Side chain replacements in a minibinder against protein cII

The surface that the binder covers on protein cII, from Bacillales, is made mostly of loops. At its center is an extended stretch in which long, positively charged arginines lie among hydrophobic isoleucines, a proline and a leucine, with backbone groups available for hydrogen bonding. Nothing here has been measured: every structure and every effect on binding comes from a computational prediction.

The target sequence is MAKTEETVRLETDIYTATKKLGIYCCYEVTIGIGGNERVDYMTLDSKGIFRCYEIKVSVSDFRSKAKNSFCGHYNYYVMTDELYQKVKDEIPKHVGVYIGTQSKKRAIRQIPLVSEDVLMMSLLRSLSREADKLYKSGRSSYVDTMNATVRRLQRDLEHSRGLFRDLQRDVITKYGRNWHKEEVL

The starting binder, 88 residues long, is SKKIIKMLEVLMRAKEVVKDWEKEGLIPKKVLKKHKKLMKKAIKILLSGDDSDKSIKKAFKIYKKALKLAKKNGIMTEQAMENYLKQV

Computed backbone of the complex, before any changes:
């Protein structure tokens, strides 16, 4: 099922709020090899601090029994102001909140779900997955674009050659075969 | 010794996190005192140089109590507690 427009907007917002030089980030990070935990968005800074973000778009989404994978040293919800006003009293004191691009509530450090070396490997595997997707998508899209361009140019050439031959035939019909051997159009 | 190192890593991390929570006033003073006592007791055994099975089991019992208290207070999740207990 495709992501909602609001989900995509919130994903863009948290990337915009967090990505800068020295920050590594990835969407949909799977924790551990074949792990059952997935983090919606994770960052790692130059000090080795992992931050995990869970995107919520509705009250039912927020209250769902699906696990919130608060795996990092600092953990946050990302939501709209409207949702925040509805659920703010249900947010644990240590969990932070981003509303759009702005930090609304500060997170307080927790003990991570797993050791930092497991988090690091999880992030690296997820980044490699995304790099592979980008590489494959770019190569496929480039080839498809080039093939479409070649086919269009071939059709245009065939059409132009036909028009030229039609014109040449018309001139010969009206003025005879010797009208002019150099002139075209 | 590998078990000792793993327990020490988690206890030292917990010690730092508890300091953060103390600064924020998120832990009742009575619970904070119990946390510090359990962590100090476990660390003392783990740093004693005694790596016998008996000593490690003694330290693990205290370690488990410390992690259960951390989970009860929200310093770690139940799943995190289970993960750290399993690796020992």
């Amino acid at each position: 099922m495709a992501k909602t427009e609001e989900t995509v907007r919130l994903e863009t917002d948290i990337y915009t709020a967090t990505k800068k030089l020295g920050i590594y980030c990835c969407y949909e990070v799977t924790i551990g090899i074949g792990g059952n935990e997935r983090v919606d968005y994770m960052t790692l800074d130059s000090k080795g601090i992992f931050r995990c973000y869970e995107i919520k778009v509705s009250v039912s989404d927020f209250r769902s029994k699906a696990k919130n994978s608060f795996c990092g040293h600092y953990n946050y919800y990302v939501m709209t102001d409207e949702l925040y006003q509805k659920v703010k009293d249900e947010i644990p004191k240590h969990v932070g909140v981003y509303i759009g691009t702005q930090s609304k509530k500060r997170a307080i450090r927790q003990i991570p779900l797993v050791s930092e070396d497991v988090l690091m490997m999880s992030l690296l595997r997820s980044l490699s997955r995304e790099a592979d997707k980008l590489y494959k998508s770019g190569r496929s899209s480039y080839v498809d674009t080039m093939n479409a361009t070649v086919r269009r140019l071939q059709r245009d050439l065939e059409h132009s050659r036909g028009l030229f031959r039609d014109l040449q035939r018309d001139v010969i019909t009206k003025y005879g075969r010797n009208w002019h051997k150099e002139e075209v159009l | 010794s590998k078990k000792i190192i793993k327990m020490l890593e988690v206890l030292m991390r917990a010690k730092e996190v508890v300091k953060d929570w103390e600064k924020e006033g998120l832990i009742p003073k009575k619970v904070l005192k119990k946390h510090k006592k359990l962590m100090k007791k476990a660390i003392k055994i783990l740093l004693s140089g005694d790596d016998s099975d008996k000593s490690i089991k003694k330290a693990f019992k205290i370690y488990k109590k410390a992690l259960k208290l951390a989970k009860k207070n929200g310093i770690m999740t139940e799943q995190a507690m289970e993960n750290y207990l399993k690796q020992v």

In the starting model, the binder's first helix lies along this stretch. Its Arg13, Asp20 and Glu24 form salt bridges with target Glu116, Arg109 and Arg106, respectively, while its Val17 and Trp21 provide packing. A binder loop carrying Ile75 and Met76 meets target Ile111, and Gln79, Ala80 and Tyr84 of the fourth helix rest against target Leu113. All replacements are made in the binder, and each variant is built from and compared with the template, the best design so far.

Is the methionine 76 to isoleucine variant worth synthesizing for tighter binding? No, it is predicted to bind worse. Met76 packs against target Ile111, whereas the shorter, branched isoleucine only grazes target Gln110. The binder shifts, its Glu24 gaining a hydrogen bond to target Tyr74, but the salt bridges to target Arg106 and Glu116 break. In this template the losses seem to outweigh the gains.

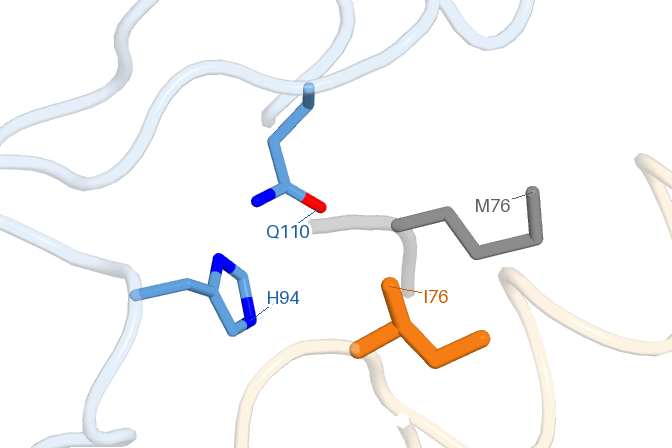
Methionine 76 to isoleucine near target His94 and Gln110, with the old binder laid onto the new pose, the old side chain gray, the new one orange and target residues blue. The close-ups each come from a single predicted structure, whose polar contacts are dashed; a bond that most other predictions lack is treated as absent in the text.

Does replacing glutamate 16 with isoleucine, aspartate 20 with threonine, glutamate 24 with isoleucine and tyrosine 84 with phenylalanine make a better binder? No, a far worse one in the prediction, which finds no reliable placement. The changes remove the acids paired with target Arg109 and Arg106, along with the hydroxyl of Tyr84, a residue that hydrogen bonds to the target backbone. The blame cannot be assigned to any one of them.

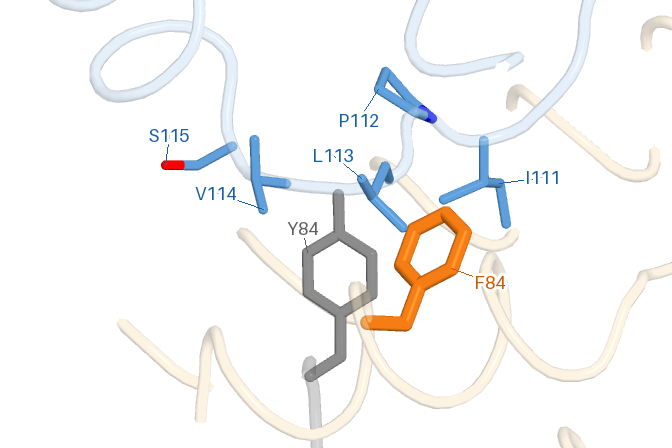
Tyrosine 84 to phenylalanine, laid onto the template's pose beside target Ile111 through Ser115.

Is predicted binding lower or higher after changing leucine 26 to isoleucine, methionine 76 to glutamine, glutamine 79 to glutamate and tyrosine 84 to arginine? Much lower, and no dependable complex emerges. Positions 76 and 84 packed on hydrophobic target residues and become polar or charged, while the new Glu79 would sit near the acidic target Glu37. Either could hurt, but the effects are not separated.

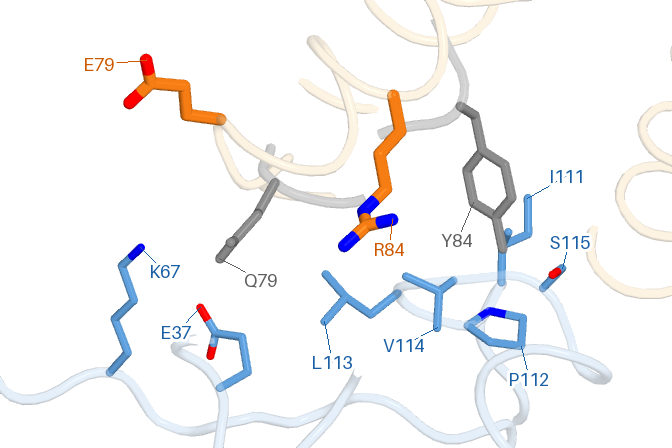
Tyrosine 84 to arginine and glutamine 79 to glutamate, laid onto the template's pose with target Glu37, Lys67 and Ile111 through Ser115.

Would isoleucine 4 to methionine be worth making? No, it is expected to bind far worse, and the model cannot place it with confidence. Ile4, in the first helix, has no consistent contact with the target, so the interface offers no explanation. An effect on the binder's own packing is possible.

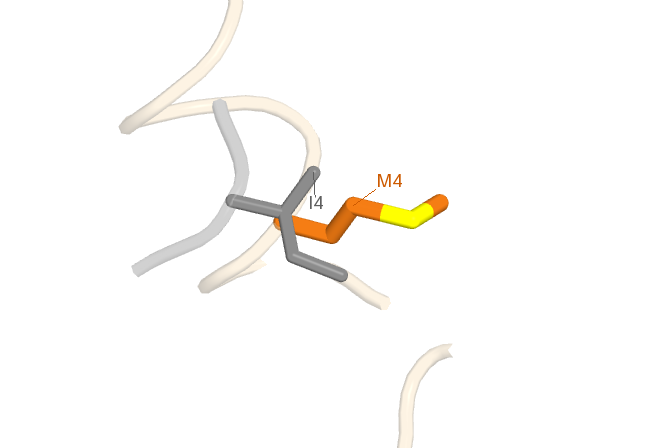
Isoleucine 4 to methionine, laid onto the template's pose, with no target residue close enough to draw.

Does glutamine 79 to lysine improve the binder? Yes, the prediction says it does. Lysine keeps the packing against target Leu113 and adds a salt bridge to target Glu37. It probably suits the site because its hydrocarbon stem can lie on the leucine while its charged tip reaches the acid. This variant becomes the template.

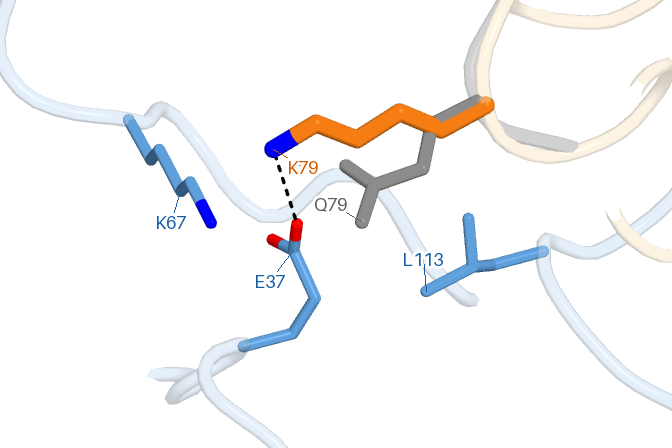
Glutamine 79 to lysine, with target Glu37, Lys67 and Leu113.

Is computed binding lower or higher after valine 17 to phenylalanine? Lower. The ring keeps valine's contacts with target Arg109, Gln110 and Ile111 and also reaches target His73 and Pro112. However, the binder shifts, and its Trp21 leaves target His94 and Ile108 for Ile111. The extra bulk appears to win contacts at the cost of displacing a well seated neighbor.

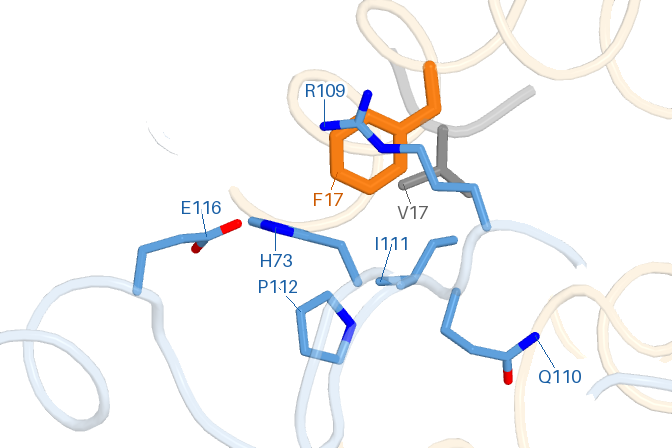
Valine 17 to phenylalanine, with the old binder laid onto the new pose near target His73, Arg109 through Pro112, and Glu116.

Is a variant combining glutamate 16 to glutamine, aspartate 20 to glutamate, tryptophan 21 to arginine and tyrosine 84 to histidine worth synthesizing? No, predicted binding is far worse, without a trustworthy pose. In the template, binder Glu16 and Asp20 both pair with target Arg109, and Trp21 hydrogen bonds to its backbone. Removing one acid and putting a positive charge in place of the tryptophan could repel that arginine, though the other two replacements may contribute.

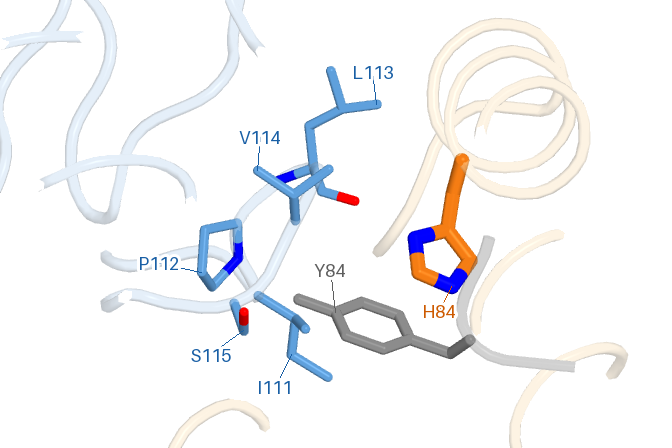
Tyrosine 84 to histidine, laid onto the template's pose beside target Ile111 through Ser115.

Does tyrosine 63 to leucine give a better binder? No, the model makes it far worse and settles on no convincing arrangement. Tyr63 belongs to the third helix and makes no steady contact with the target. Its ring may help support the binder's fold, but the contacts cannot show this.

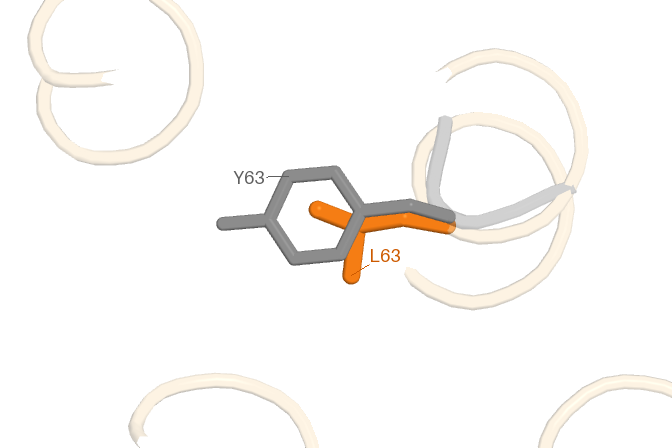
Tyrosine 63 to leucine, laid onto the template's pose, with no target residue within drawing range.

Does predicted binding fall or rise with isoleucine 75 to lysine? It falls sharply, and the binder has no reliable position. Ile75 packs against target Ile111, and the two share a backbone hydrogen bond. Lysine could in principle keep that bond, so the likelier problem is a flexible, charged side chain where a compact hydrophobic one fitted.

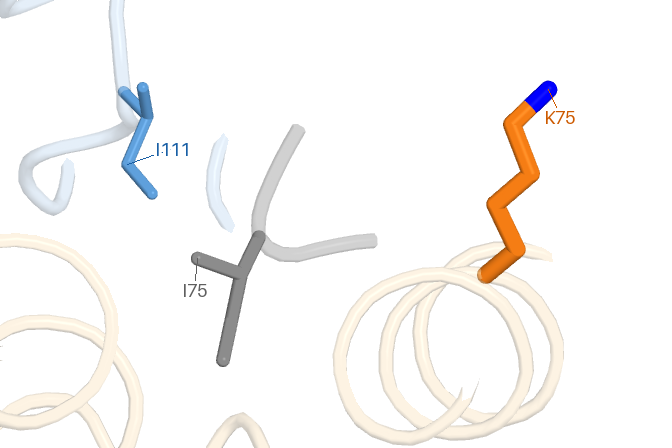
Isoleucine 75 to lysine, laid onto the template's pose next to target Ile111.

Is it worth synthesizing tryptophan 21 to leucine together with alanine 70 to leucine, isoleucine 75 to valine and methionine 76 to isoleucine? No, binding is expected to be far worse, and the complex is not confidently modelled. Leucine lacks the broad ring that covers target His94 and Ile108, and the ring NH that can bond to the backbone of target Arg109. Both residues facing target Ile111 also get shorter, and position 70, off the interface, gets larger. Their individual costs are unknown.

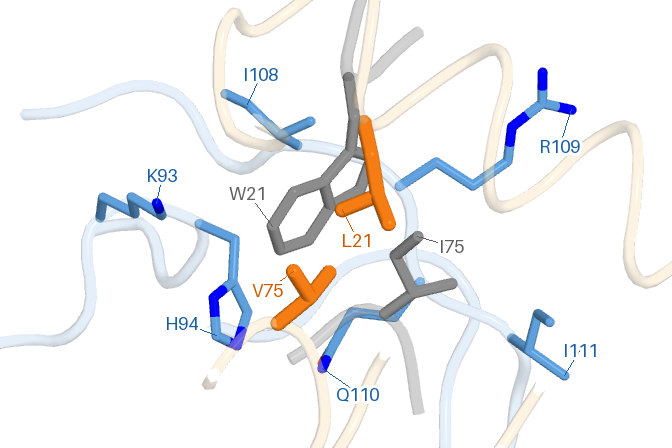
Tryptophan 21 to leucine and isoleucine 75 to valine, laid onto the template's pose with target Lys93, His94 and Ile108 through Ile111.

Does glutamate 24 to aspartate make this a better binder? No, a far worse one by prediction, with no credible pose. Glu24 forms a salt bridge with target Arg106 and packs on target Ile108. Aspartate has the same charge but is one methylene shorter, which suggests that reach matters here and charge alone is not enough.

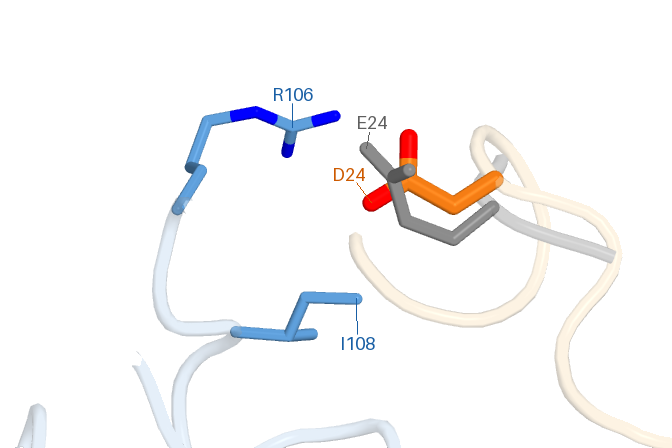
Glutamate 24 to aspartate, laid onto the template's pose near target Arg106 and Ile108.

Is modelled binding lower or higher after aspartate 20 to alanine, phenylalanine 60 to lysine, methionine 76 to isoleucine and tyrosine 84 to valine? Higher. Ala20 still packs on target Arg109 without the salt bridge, Lys60 stays off the interface, and Ile76 just brushes target Gln110. Val84 keeps only the contact with target Ile111, giving up tyrosine's wider packing and backbone hydrogen bonds.

The binder shifts, and its Glu24 now packs on and hydrogen bonds to target Tyr74. That also happened with Ile76 alone, where the prediction worsened, so the benefit seems to depend on the accompanying replacements. All four pass into the new template.

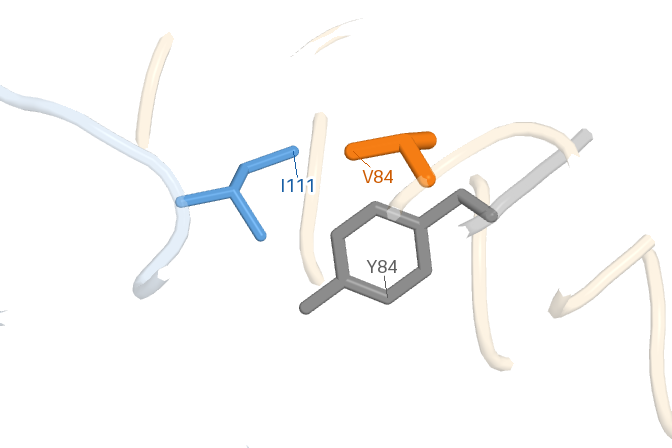
Tyrosine 84 to valine, with the old binder laid onto the new pose beside target Ile111.

Is changing alanine 20 back to aspartate worth a synthesis? No, it is predicted to bind far worse. The salt bridge to target Arg109 returns, but the binder moves. This variant isolates position 20 and shows that alanine is favored in the present template, perhaps because an exposed ion pair repays too little for disturbing the fit.

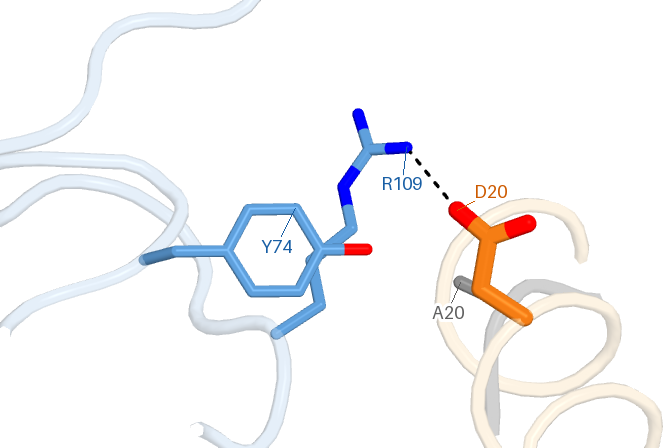
Alanine 20 to aspartate, with target Tyr74 and Arg109.

Does alanine 20 to glutamate make a better binder? No, a worse one in the model, though the drop is smaller than with aspartate. Glutamate packs on target Arg109 without forming a salt bridge. Binder Trp21 gains packing on that arginine, while binder Ile27 loses its contact with target Ile108. Both acids thus trail alanine, suggesting that this spot prefers a small, uncharged residue.

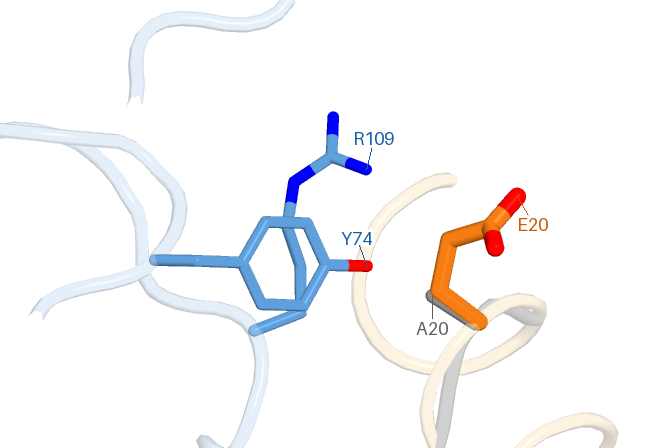
Alanine 20 to glutamate, with the old binder laid onto the new pose near target Tyr74 and Arg109.

Is predicted binding lower or higher after asparagine 73 to threonine? Much lower. Either residue, in the third helix, hydrogen bonds through its backbone to target Lys93. Yet the binder shifts: its Arg13 regains the salt bridge to target Glu116, but its Trp21 leaves target Ile108 and its Glu24 leaves target Tyr74. Threonine's branching may strain the backbone leading into the binder's contact loop.

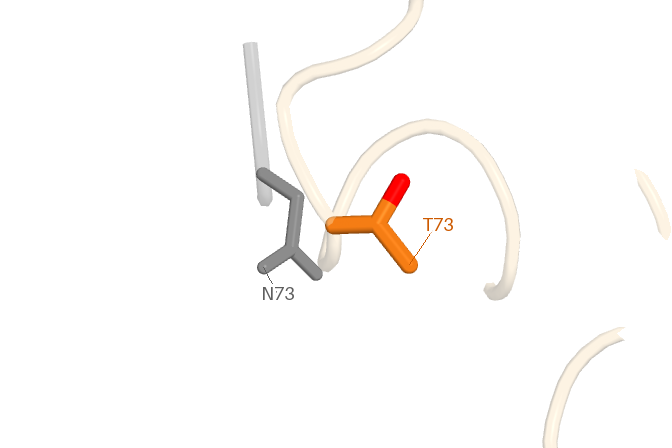
Asparagine 73 to threonine, with no target residue near enough to be drawn.

Is the threonine 77 to serine variant worth synthesizing? Yes, likely so, since it is predicted to bind better. Thr77, in the binder's loop, packs on target His94, which serine, a methyl group smaller, hardly reaches. Backbone hydrogen bonds from binder Glu24 to target Arg106 and from binder Asn73 to target Lys93 also disappear, so the contacts do not account for the gain. Ser77 joins the template.

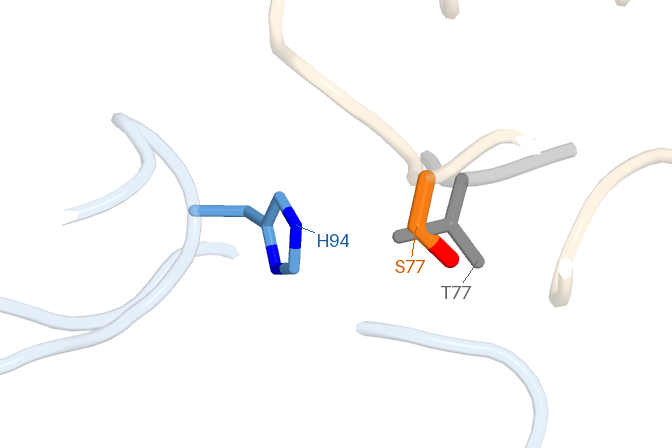
Threonine 77 to serine, beside target His94.

Does alanine 14 to threonine make a better binder? No, the prediction is essentially unchanged. Threonine, in the first helix, packs on target Ile111, which alanine only skims, and binder Val17 and Val84 gain contacts with target Gln110 and Ile111, respectively. The added contacts bring no clear advantage, and the template keeps alanine.

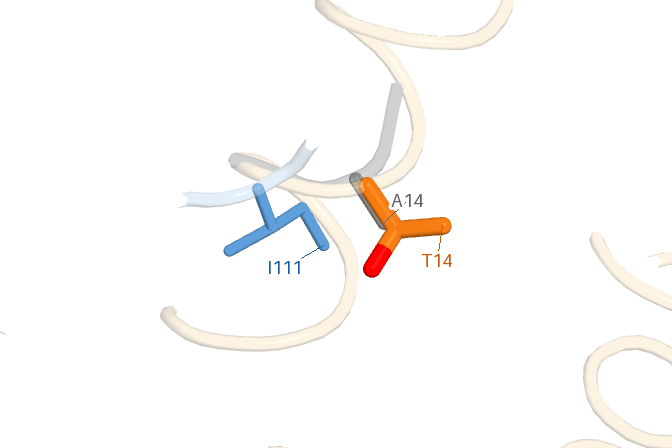
Alanine 14 to threonine, with the old binder laid onto the new pose next to target Ile111.

The best design overall therefore carries Ala20, Lys60, Ile76, Ser77, Lys79 and Val84. It is predicted to bind far better than the starting binder, and its interface is modelled with confidence.

Its sequence is SKKIIKMLEVLMRAKEVVKAWEKEGLIPKKVLKKHKKLMKKAIKILLSGDDSDKSIKKAKKIYKKALKLAKKNGIISEKAMENVLKQV

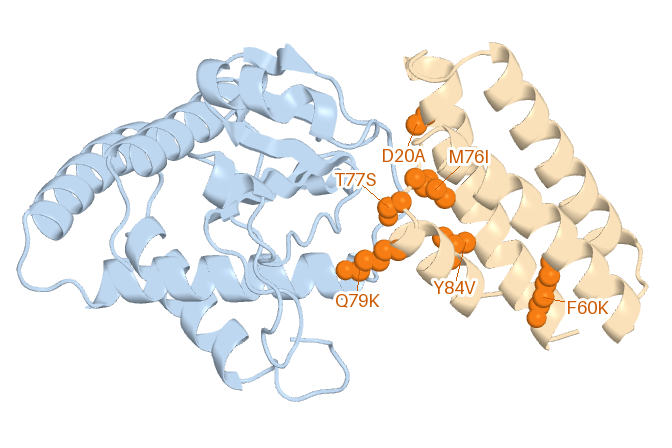
The final complex, with the target pale blue, the binder pale orange and the side chains that differ from the start as orange spheres.

The predictions favor a binder that fits closely along target Ile108 through Leu113. On the first helix, that means a compact hydrophobic residue at 17 against target Arg109 and Ile111, alanine at 20 against Arg109, and a glutamate at 24 that reaches target Tyr74. Binder Trp21 packs on target Ile108 and bonds to the backbone of Arg109, though it was never replaced alone, and binder Leu26 covers target Arg106 and Ile108.

In the binder's loop, Gly74 and Ile75 hydrogen bond through their backbones to target His94 and Gln110, with isoleucine preferred to lysine at 75 and serine to threonine at 77. On the fourth helix, binder Asn83 bonds to the backbone of target Leu113. Lysine at 79 packs on that leucine and pairs with target Glu37, and is favored despite the nearby positive charge of target Lys67.

The predictions argue against a bulky ring at binder position 17, an acid at 20 in the final arrangement, a shortened acid at 24 and threonine at 73. They also favor leaving binder Ile4 and Tyr63 alone, although neither steadily touches the target. On this surface, an extra contact or salt bridge appears to be worth little if it unseats the rest of the binder.